The starting design was an antibody Fv that lay across a helical face of an ESX-1 secretion-associated protein from Mycobacteriaceae. Every structure and outcome described here was computed, and none was measured.

Target sequence: MANQLRVDFDAWEDHASWWDNESAEAARRMATDPDTLESARHAFGKIGSSTVGQAYADALAARHDLGQRLAANAQAVANHIRRNLQTYADQEHENQQTLRT

Starting design: VH: DVQLQESGPSLVKPSQTLSLTCSVTGDSITSGFWSWIRKFPGNRLEYMGYVNKRGSALYNPSLKSRISITRDTSKNQYYLDLNSVTTEDTATYYCANNTGSYWGQGTLVTVSA VL: DIVLTQSPATLSVTPGNSVSLSCRASQSILLLLHWYQQKSHESPRLLIKYAELLESGIPSRFSGSGSGTDFTLSINSVETEDFGMYFCQQFMSLPFTFGGGTKLEIK

Backbone model:
Amino acid sequence: MANQLRVDFDAWEDHASWWDNESAEAARRMATDPDTLESARHAFGKIGSSTVGQAYADALAARHDLGQRLAANAQAVANHIRRNLQTYADQEHENQQTLRT
Amino acid sequence: DVQLQESGPSLVKPSQTLSLTCSVTGDSITSGFWSWIRKFPGNRLEYMGYVNKRGSALYNPSLKSRISITRDTSKNQYYLDLNSVTTEDTATYYCANNTGSYWGQGTLVTVSA
Amino acid sequence: DIVLTQSPATLSVTPGNSVSLSCRASQSILLLLHWYQQKSHESPRLLIKYAELLESGIPSRFSGSGSGTDFTLSINSVETEDFGMYFCQQFMSLPFTFGGGTKLEIK
């Protein structure tokens, strides 16, 4: 019983850590810094007024925003898993104290 | 390029254990999470579980009493064992990476007396 | 378990027209939904990750939208190679359930 419970905790913590990694990867891979974004606005024409350059920059900004939203969602899942693990651990401690008394 | 290939028996008798192998090439199974999914007659897909980078597994709760997913890192393979099968376990079984980017071709397993 | 309901069950379309497929979750799954295509005798093929992210190698006529409980897969100007089954899958909680599928067929 103790070994199976410990294995379940480790597997669920690994699952939560997978979401931590997905959060970091989404933020990193889809990020566009301000200098890169400004360069993209001018990639296809003269200063600032290129319709193609603006559309390209808008696409990069949208991708960055999606990455931030994905990162937040992934972290929310990881946090939810860890709160559940804490609730389960608290219930186990409470049960053991009851049995001892 | 990552490729997955299922292998195992195509016919299993009720109450026996269904055992399948997924052979992975093009990536190490220690660098990813690896899943089993099955498709029943009538196009219903069911996620069965996965094994993680450290060899620990998590399962669909509906299967947890009779499923085991394990791996052998020296062969770069991971496995499905499903105990006490019934005819309702007849399905096409797929191995896949956890993100769903790579799937095996699928293997039909029929459970029949 | 989180239930994903896909509609319609079957969608008939003339090539060249555009279509939208629906996937509805029984509770919020944020953006944590993938779309797959499966043709007869083939394995599922990942199209869209995280509701909106087009998988590498997938034609740009495919797009995804939605969050929370309501999600849409759109195919602009359907081609004959697009006919087949389409499934959504959620990754919010185990079991990572699939929708019942939409069959896209030639009208």
């Amino acid at each position: 019983m103790a070994n199976q419970l410990r294995v379940d905790f480790d597997a669920w913590e690994d699952h939560a850590s997978w979401w931590d990694n997905e959060s970091a990867e989404a933020a990193r891979r889809m990020a566009t810094d301000p200098d890169t974004l400004e360069s993209a606005r001018h990639a296809f024409g003269k200063i600032g007024s290129s319709t193609v350059g603006q559309a390209y920059a808008d696409a990069l900004a949208a991708r960055h925003d999606l990455g931030q939203r994905l990162a937040a969602n992934a972290q929310a899942v990881a946090n939810h898993i860890r709160r559940n693990l804490q609730t389960y651990a608290d219930q186990e401690h409470e049960n053991q104290q009851t049995l001892r008394t | 390029d990552v490729q997955l290939q299922e292998s195992g028996p195509s016919l299993v008798k009720p109450s026996q254990t269904l055992s399948l192998t997924c052979s992975v090439t093009g990536d190490s199974i220690t660098s990813g999470f690896w899943s089993w999914i099955r498709k029943f007659p009538g196009n219903r897909l069911e996620y069965m579980g996965y094994v993680n980078k450290r060899g620990s597994a998590l399962y669909n709760p509906s299967l947890k009493s009779r499923i085991s997913i394990t791996r052998d890192t020296s062969k770069n393979q991971y496995y499905l064992d499903l105990n006490s099968v019934t005819t309702e376990d007849t399905a096409t079984y797929y191995c896949a990476n956890n993100t769903g980017s790579y799937w095996g071709q699928g293997t039909l397993v029929t459970v029949s007396a | 378990d989180i239930v994903l309901t896909q509609s319609p069950a079957t969608l008939s379309v003339t090539p060249g027209n555009s279509v939208s497929l629906s996937c509805r979750a029984s509770q919020s799954i944020l953006l944590l939904l993938h779309w797959y295509q499966q043709k007869s005798h083939e394995s599922p093929r990942l199209l869209i990750k995280y509701a909106e992210l087009l998988e590498s190698g997938i034609p740009s006529r495919f797009s995804g939208s939605g969050s929370g409980t309501d999600f849409t897969l759109s195919i602009n100007s359907v081609e004959t190679e697009d006919f087949g089954m389409y499934f959504c899958q959620q990754f919010m909680s185990l079991p990572f359930t699939f929708g019942g599928g939409t069959k896209l067929e030639i009208k």

Numbering is sequential along each chain and follows no antibody scheme. The prefixes H: and L: mark the binder's heavy and light chains, and unprefixed residues, such as histidine H15, belong to the target.

In CDR-H2, H:N52 hydrogen-bonded to D14, H:R54 formed a salt bridge with it, and H:Y50 hydrogen-bonded to H15. Nearby, H:L58 covered A11, W12 and H15, while H:F33 of CDR-H1 rested on W18. The light chain made mostly hydrophobic contacts, notably around W19, L66 and L70, along with a hydrogen bond from L:Y50 to E22 and a salt bridge from L:E52 to R69.

Step 1 combined H:N52S with L:L31F and ranked far lower than the starting design. The asparagine had bonded to D14, and the CDR-L1 leucine had lain against R69 and L70. Serine may have been too short or phenylalanine too bulky, but the variant could not be placed reliably on the target.

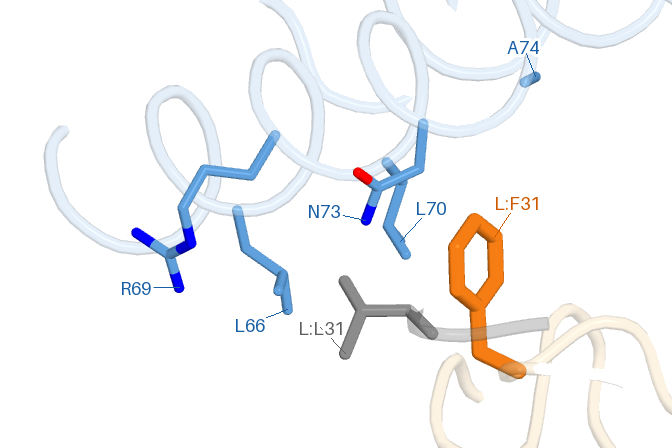
L:L31F near R69, L70 and N73, with the old side chain in gray, the new one in orange and target residues in blue. Dashes in these pictures mark polar contacts in a single prediction; the description keeps to bonds found in a majority of the models.

In step 2, H:N52R and L:F91M made predicted binding far weaker. The original residues had contacted D14 and W19, respectively, and no dependable binding geometry emerged for their replacements. Arginine can pair with aspartate, but it may have been too long for this position.

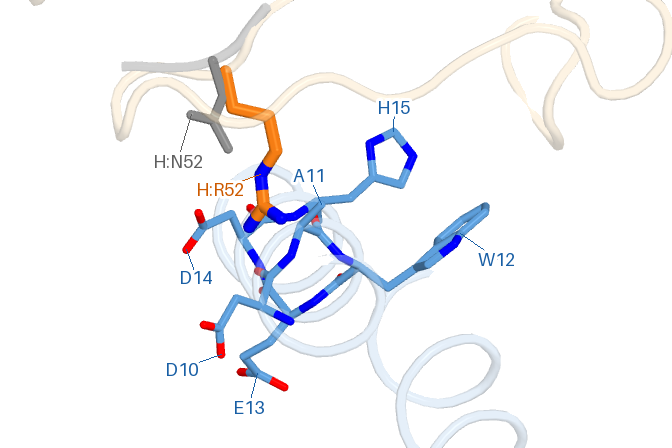
H:N52R, laid onto the earlier design's pose, beside target residues D10 through H15.

Step 3 introduced H:F33Y and L:F91L and ranked about level with the starting design, which remained the running best. The tyrosine kept the W18 contact and added packing and a hydrogen bond with D14, while the CDR-L3 leucine met W19 as phenylalanine had. The added contacts brought no net gain.

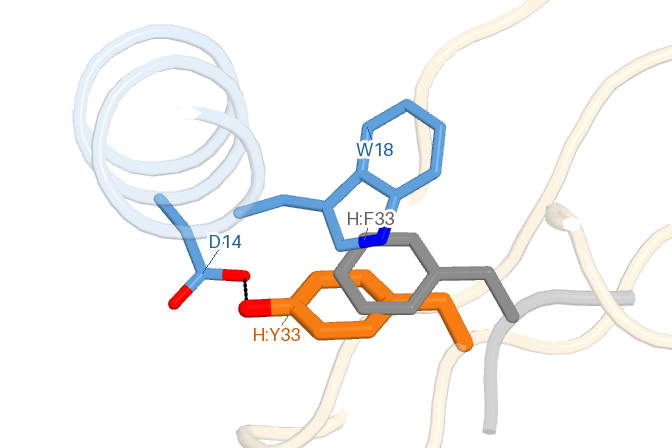
H:F33Y with target residues D14 and W18.

Step 4, H:F33W with H:S56N, was predicted to boost binding, and both substitutions entered the running best. The larger indole reached D14 and H15 as well as W18, and the asparagine kept serine's contact with A11 while adding a hydrogen bond to D14. Elsewhere, L:L53 settled against L66 and L:F91 drew away from W19. Either substitution could have supplied the gain.

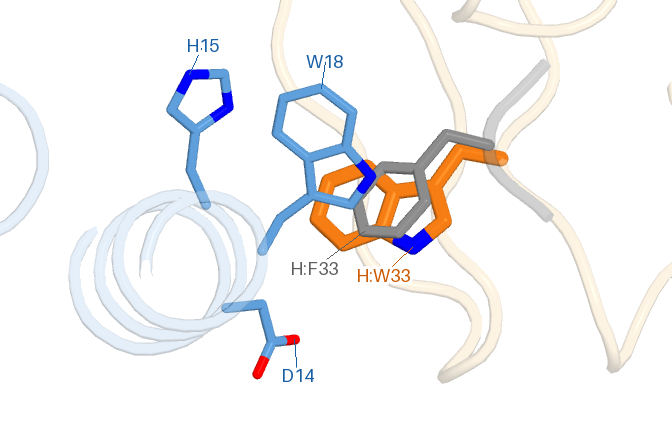
H:F33W with target residues D14, H15 and W18.

With H:R54Y and L:Y50F, the step 5 variant was predicted to bind far more weakly than the running best. Its placement was uncertain, but the substitutions removed the charge that had paired with D14 and the CDR-L2 hydroxyl that had bonded to E22. Depriving either acidic residue of its partner may have been costly.

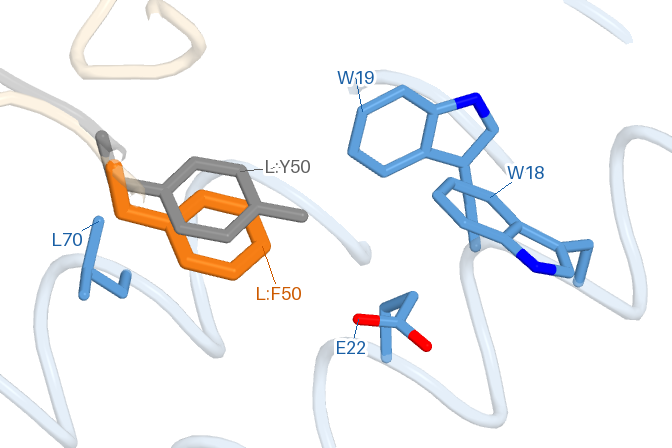
L:Y50F among target residues W18, W19, E22 and L70.

Step 6 paired the reversion H:N56S with H:A57V and ranked lower. Serine still lay against A11 but lost the hydrogen bond to D14, whereas valine, like alanine, only grazed A11. The lost bond was the likelier cause, although an effect of valine on the loop could not be excluded.

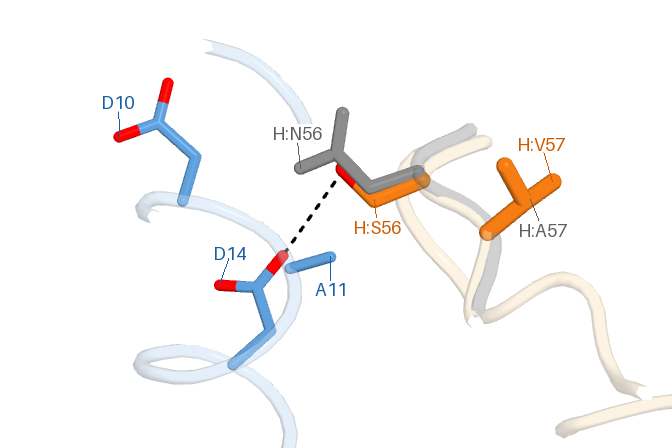
H:N56S and H:A57V beside target residues D10, A11 and D14.

In step 7, H:W33Y alone was predicted to diminish binding. Tryptophan had spanned D14, H15 and W18, whereas tyrosine touched only W18 and lacked the D14 hydrogen bond seen in step 3. Tryptophan was thus the preferred ring of the two, though not necessarily because of its wider reach.

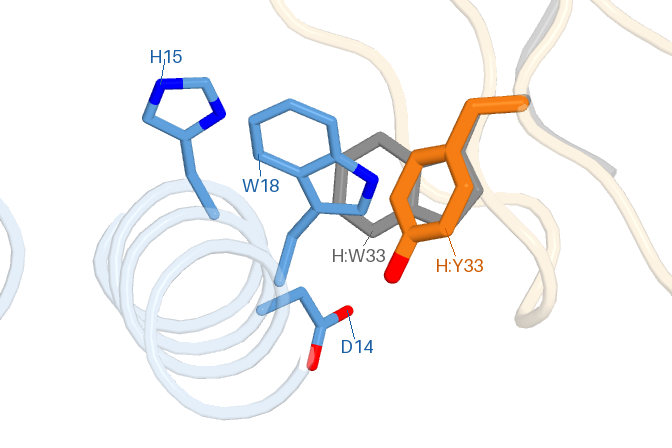
H:W33Y with target residues D14, H15 and W18.

Step 8 tested H:N52I, which ranked far lower. An amide that had packed against D14 and hydrogen-bonded to it gave way to a branched, nonpolar side chain, and the complex could no longer be modelled with confidence. Together with steps 1 and 2, this suggested that both the length and the polarity of asparagine suited the site.

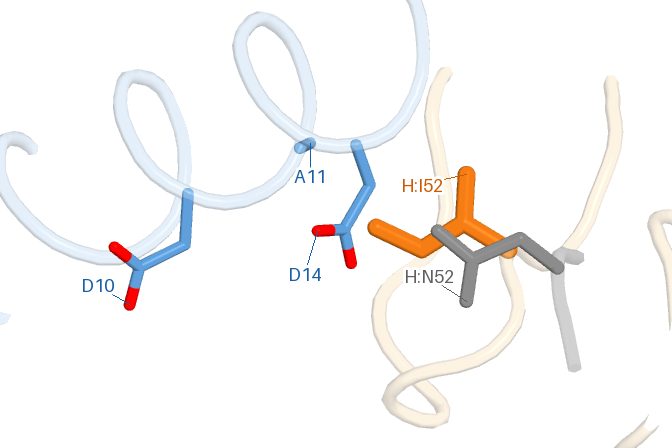
H:N52I near target residues D10, A11 and D14.

Step 9 applied L:F91L by itself, and predicted binding was stronger. In the running best, phenylalanine had only brushed W19, whereas leucine packed against it. A smaller aliphatic side chain may have fitted beside the target's indole more easily than a rigid ring. The substitution was carried forward.

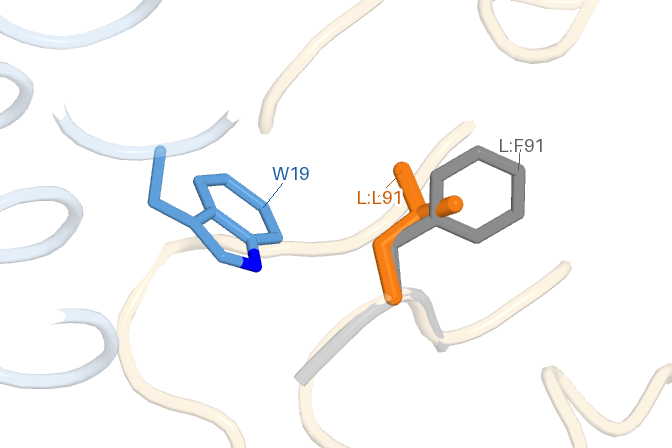
L:F91L beside target residue W19.

The step 10 pair, L:L32I and L:Y50M, was predicted to diminish binding sharply. Isoleucine retained leucine's W19 contact and also reached N73 and V77. Methionine stayed on L70 but lost tyrosine's packing against W19 and its hydrogen bond to E22. New salt bridges, from L:K49 to E22 and from L:E55 to R29, did not compensate. As in step 5, loss of the tyrosine was a plausible cause but was not isolated.

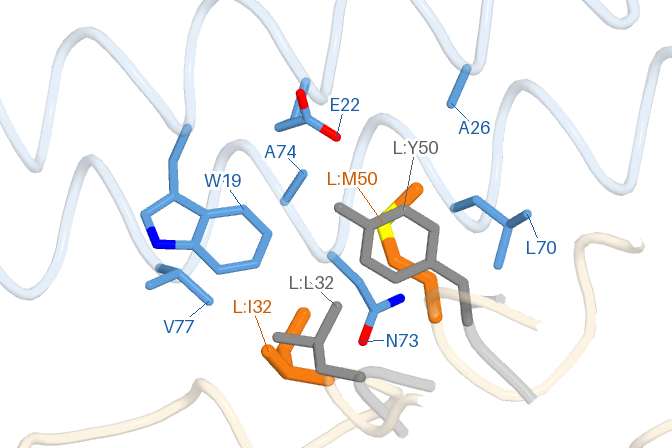
L:Y50M and L:L32I among target residues including W19, E22, L70, N73 and V77.

Step 11 brought in H:R54K and H:L58N and ranked far lower. No trustworthy pose was obtained. Lysine preserved the charge with which arginine had engaged D14, whereas asparagine put a polar group where leucine had covered A11, W12 and H15. The latter was the greater chemical change and may have mattered more.

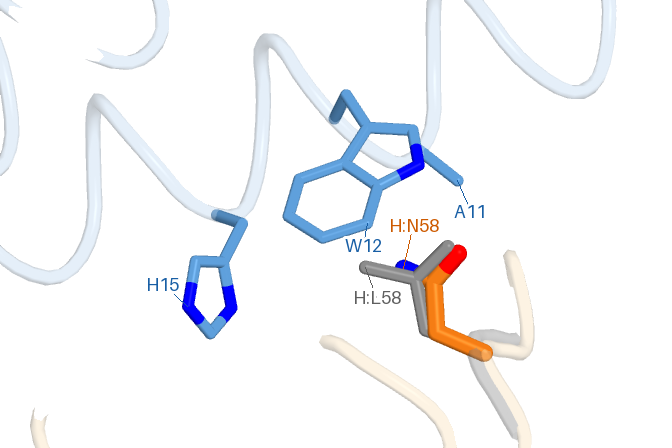
H:L58N, laid onto the earlier design's pose, with target residues A11, W12 and H15.

In step 12, H:R54N and the reversion L:L91F gave a variant predicted to bind more weakly. A hydrogen bond replaced the salt bridge and packing at D14, and phenylalanine again made only marginal contact with W19. Because the reversion undid the gain of step 9, it could have explained the decline without any cost from H:R54N.

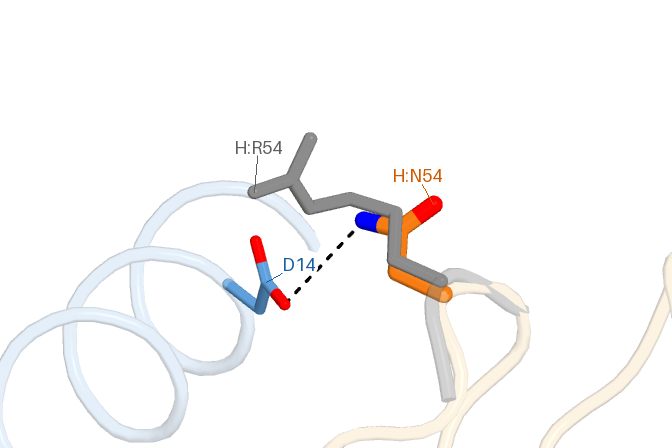
H:R54N beside target residue D14.

Step 13, L:L53M with L:F96T, left predicted binding essentially unchanged and was not retained. Methionine kept leucine's contact with M30 but gave up L66, and threonine found no consistent partner where phenylalanine had rested on H15. These lost contacts appeared to contribute little.

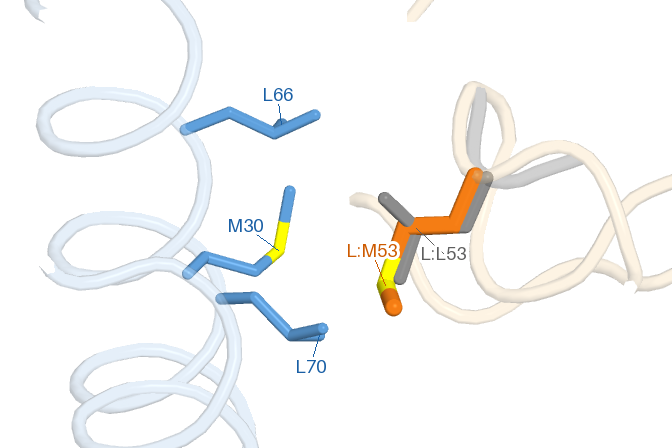
L:L53M with target residues M30, L66 and L70.

After L:L31W in step 14, predicted binding was far weaker. In the running best, this leucine had packed against R69 and N73, with a backbone hydrogen bond to N73. The variant had no well-defined position on the target. Since phenylalanine here had also accompanied a large drop, the helix surface probably left little room for an aromatic ring.

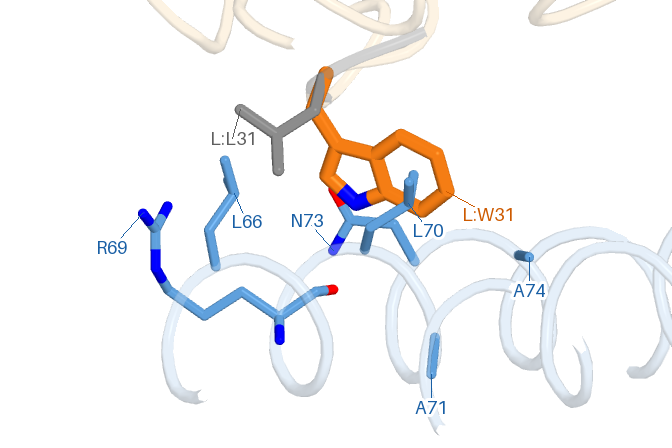
L:L31W, laid onto the earlier design's pose, near target residues including R69, L70 and N73.

Step 15 combined H:Y50W with L:F96E and ranked about the same, so the running best stood. Tryptophan kept the packing against H15 and traded tyrosine's hydrogen bond for contact with A11, while H:N52 ceased to pack against D14. Glutamate scarcely reached H15, again suggesting that the ring of L:F96 was dispensable.

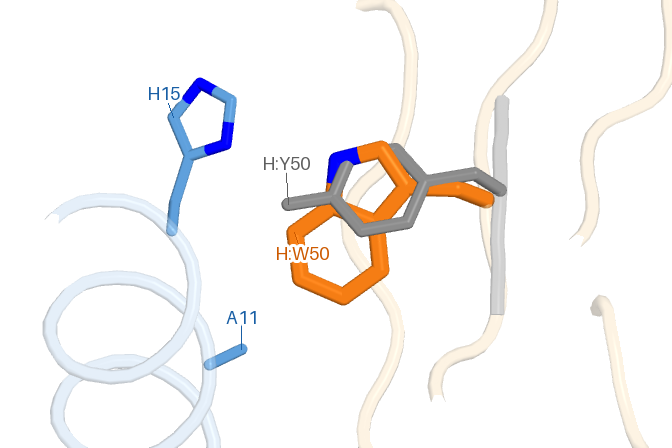
H:Y50W with target residues A11 and H15.

In step 16, H:W33I made little difference to predicted binding, and tryptophan was kept. Isoleucine held on to W18 but lost D14 and H15. Tyrosine had lost the same contacts in step 7 and ranked lower, so the contacts did not explain why isoleucine was tolerated.

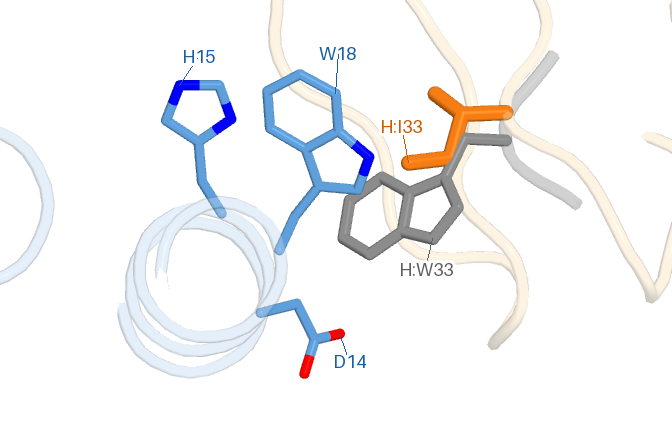
H:W33I with target residues D14, H15 and W18.

Step 17 joined H:N98L to L:L91V, and the variant was predicted to bind more tightly, becoming the running best. In CDR-H3, asparagine had made no lasting contact with the target, whereas leucine packed against W18, as its neighbour H:T99 now did too. Valine only skimmed W19, which leucine had contacted more fully. Better burial of W18 was a plausible source of the gain, although neither substitution was tested alone.

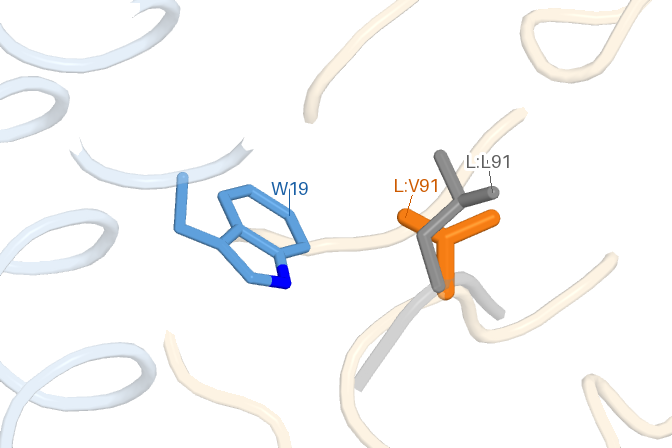
L:L91V beside target residue W19.

This variant was the best design overall. It differed from the starting design by H:F33W, H:S56N, H:N98L and L:F91V and ranked far higher, with an interface predicted at moderate confidence.

Final design: VH: DVQLQESGPSLVKPSQTLSLTCSVTGDSITSGWWSWIRKFPGNRLEYMGYVNKRGNALYNPSLKSRISITRDTSKNQYYLDLNSVTTEDTATYYCANLTGSYWGQGTLVTVSA VL: DIVLTQSPATLSVTPGNSVSLSCRASQSILLLLHWYQQKSHESPRLLIKYAELLESGIPSRFSGSGSGTDFTLSINSVETEDFGMYFCQQVMSLPFTFGGGTKLEIK

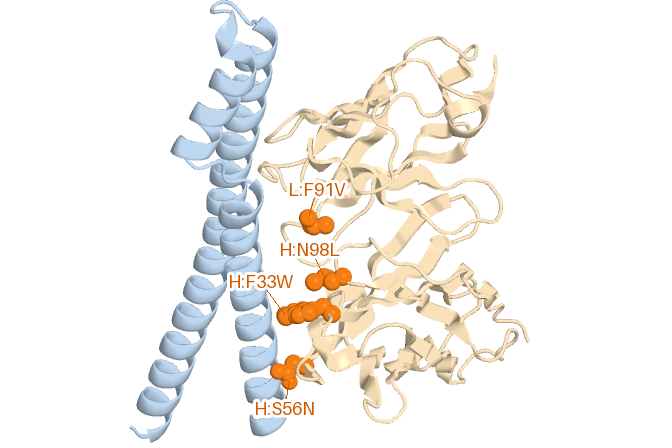
The whole final complex, with the target in pale blue, the binder in pale orange and the side chains that differ from the start as orange spheres.

Overall, the predictions favored a binder that gave the target's acidic residues polar partners and covered its tryptophans with hydrophobic side chains. Around D14, the clearest preference was for asparagine at H:52, with less direct support for asparagine at H:56 and arginine at H:54. Over W18, tryptophan or isoleucine served at H:33, and leucine at H:98 was part of a favored pair. Beside W19, leucine outranked phenylalanine at L:91, and valine was compatible with the best result. Paired substitutions also argued for keeping L:Y50 against W19 and E22, and H:L58 against A11, W12 and H15.

The predictions disfavored isoleucine at H:52, a bulky aromatic at L:31 and, less severely, tyrosine in place of tryptophan at H:33. Positions H:50, L:53 and L:96 tolerated the pairs tried and appeared to offer more freedom. Added contacts did not by themselves strengthen predicted binding, and the favored designs extended hydrophobic coverage while keeping the hydrogen bonds to D14 and E22 intact.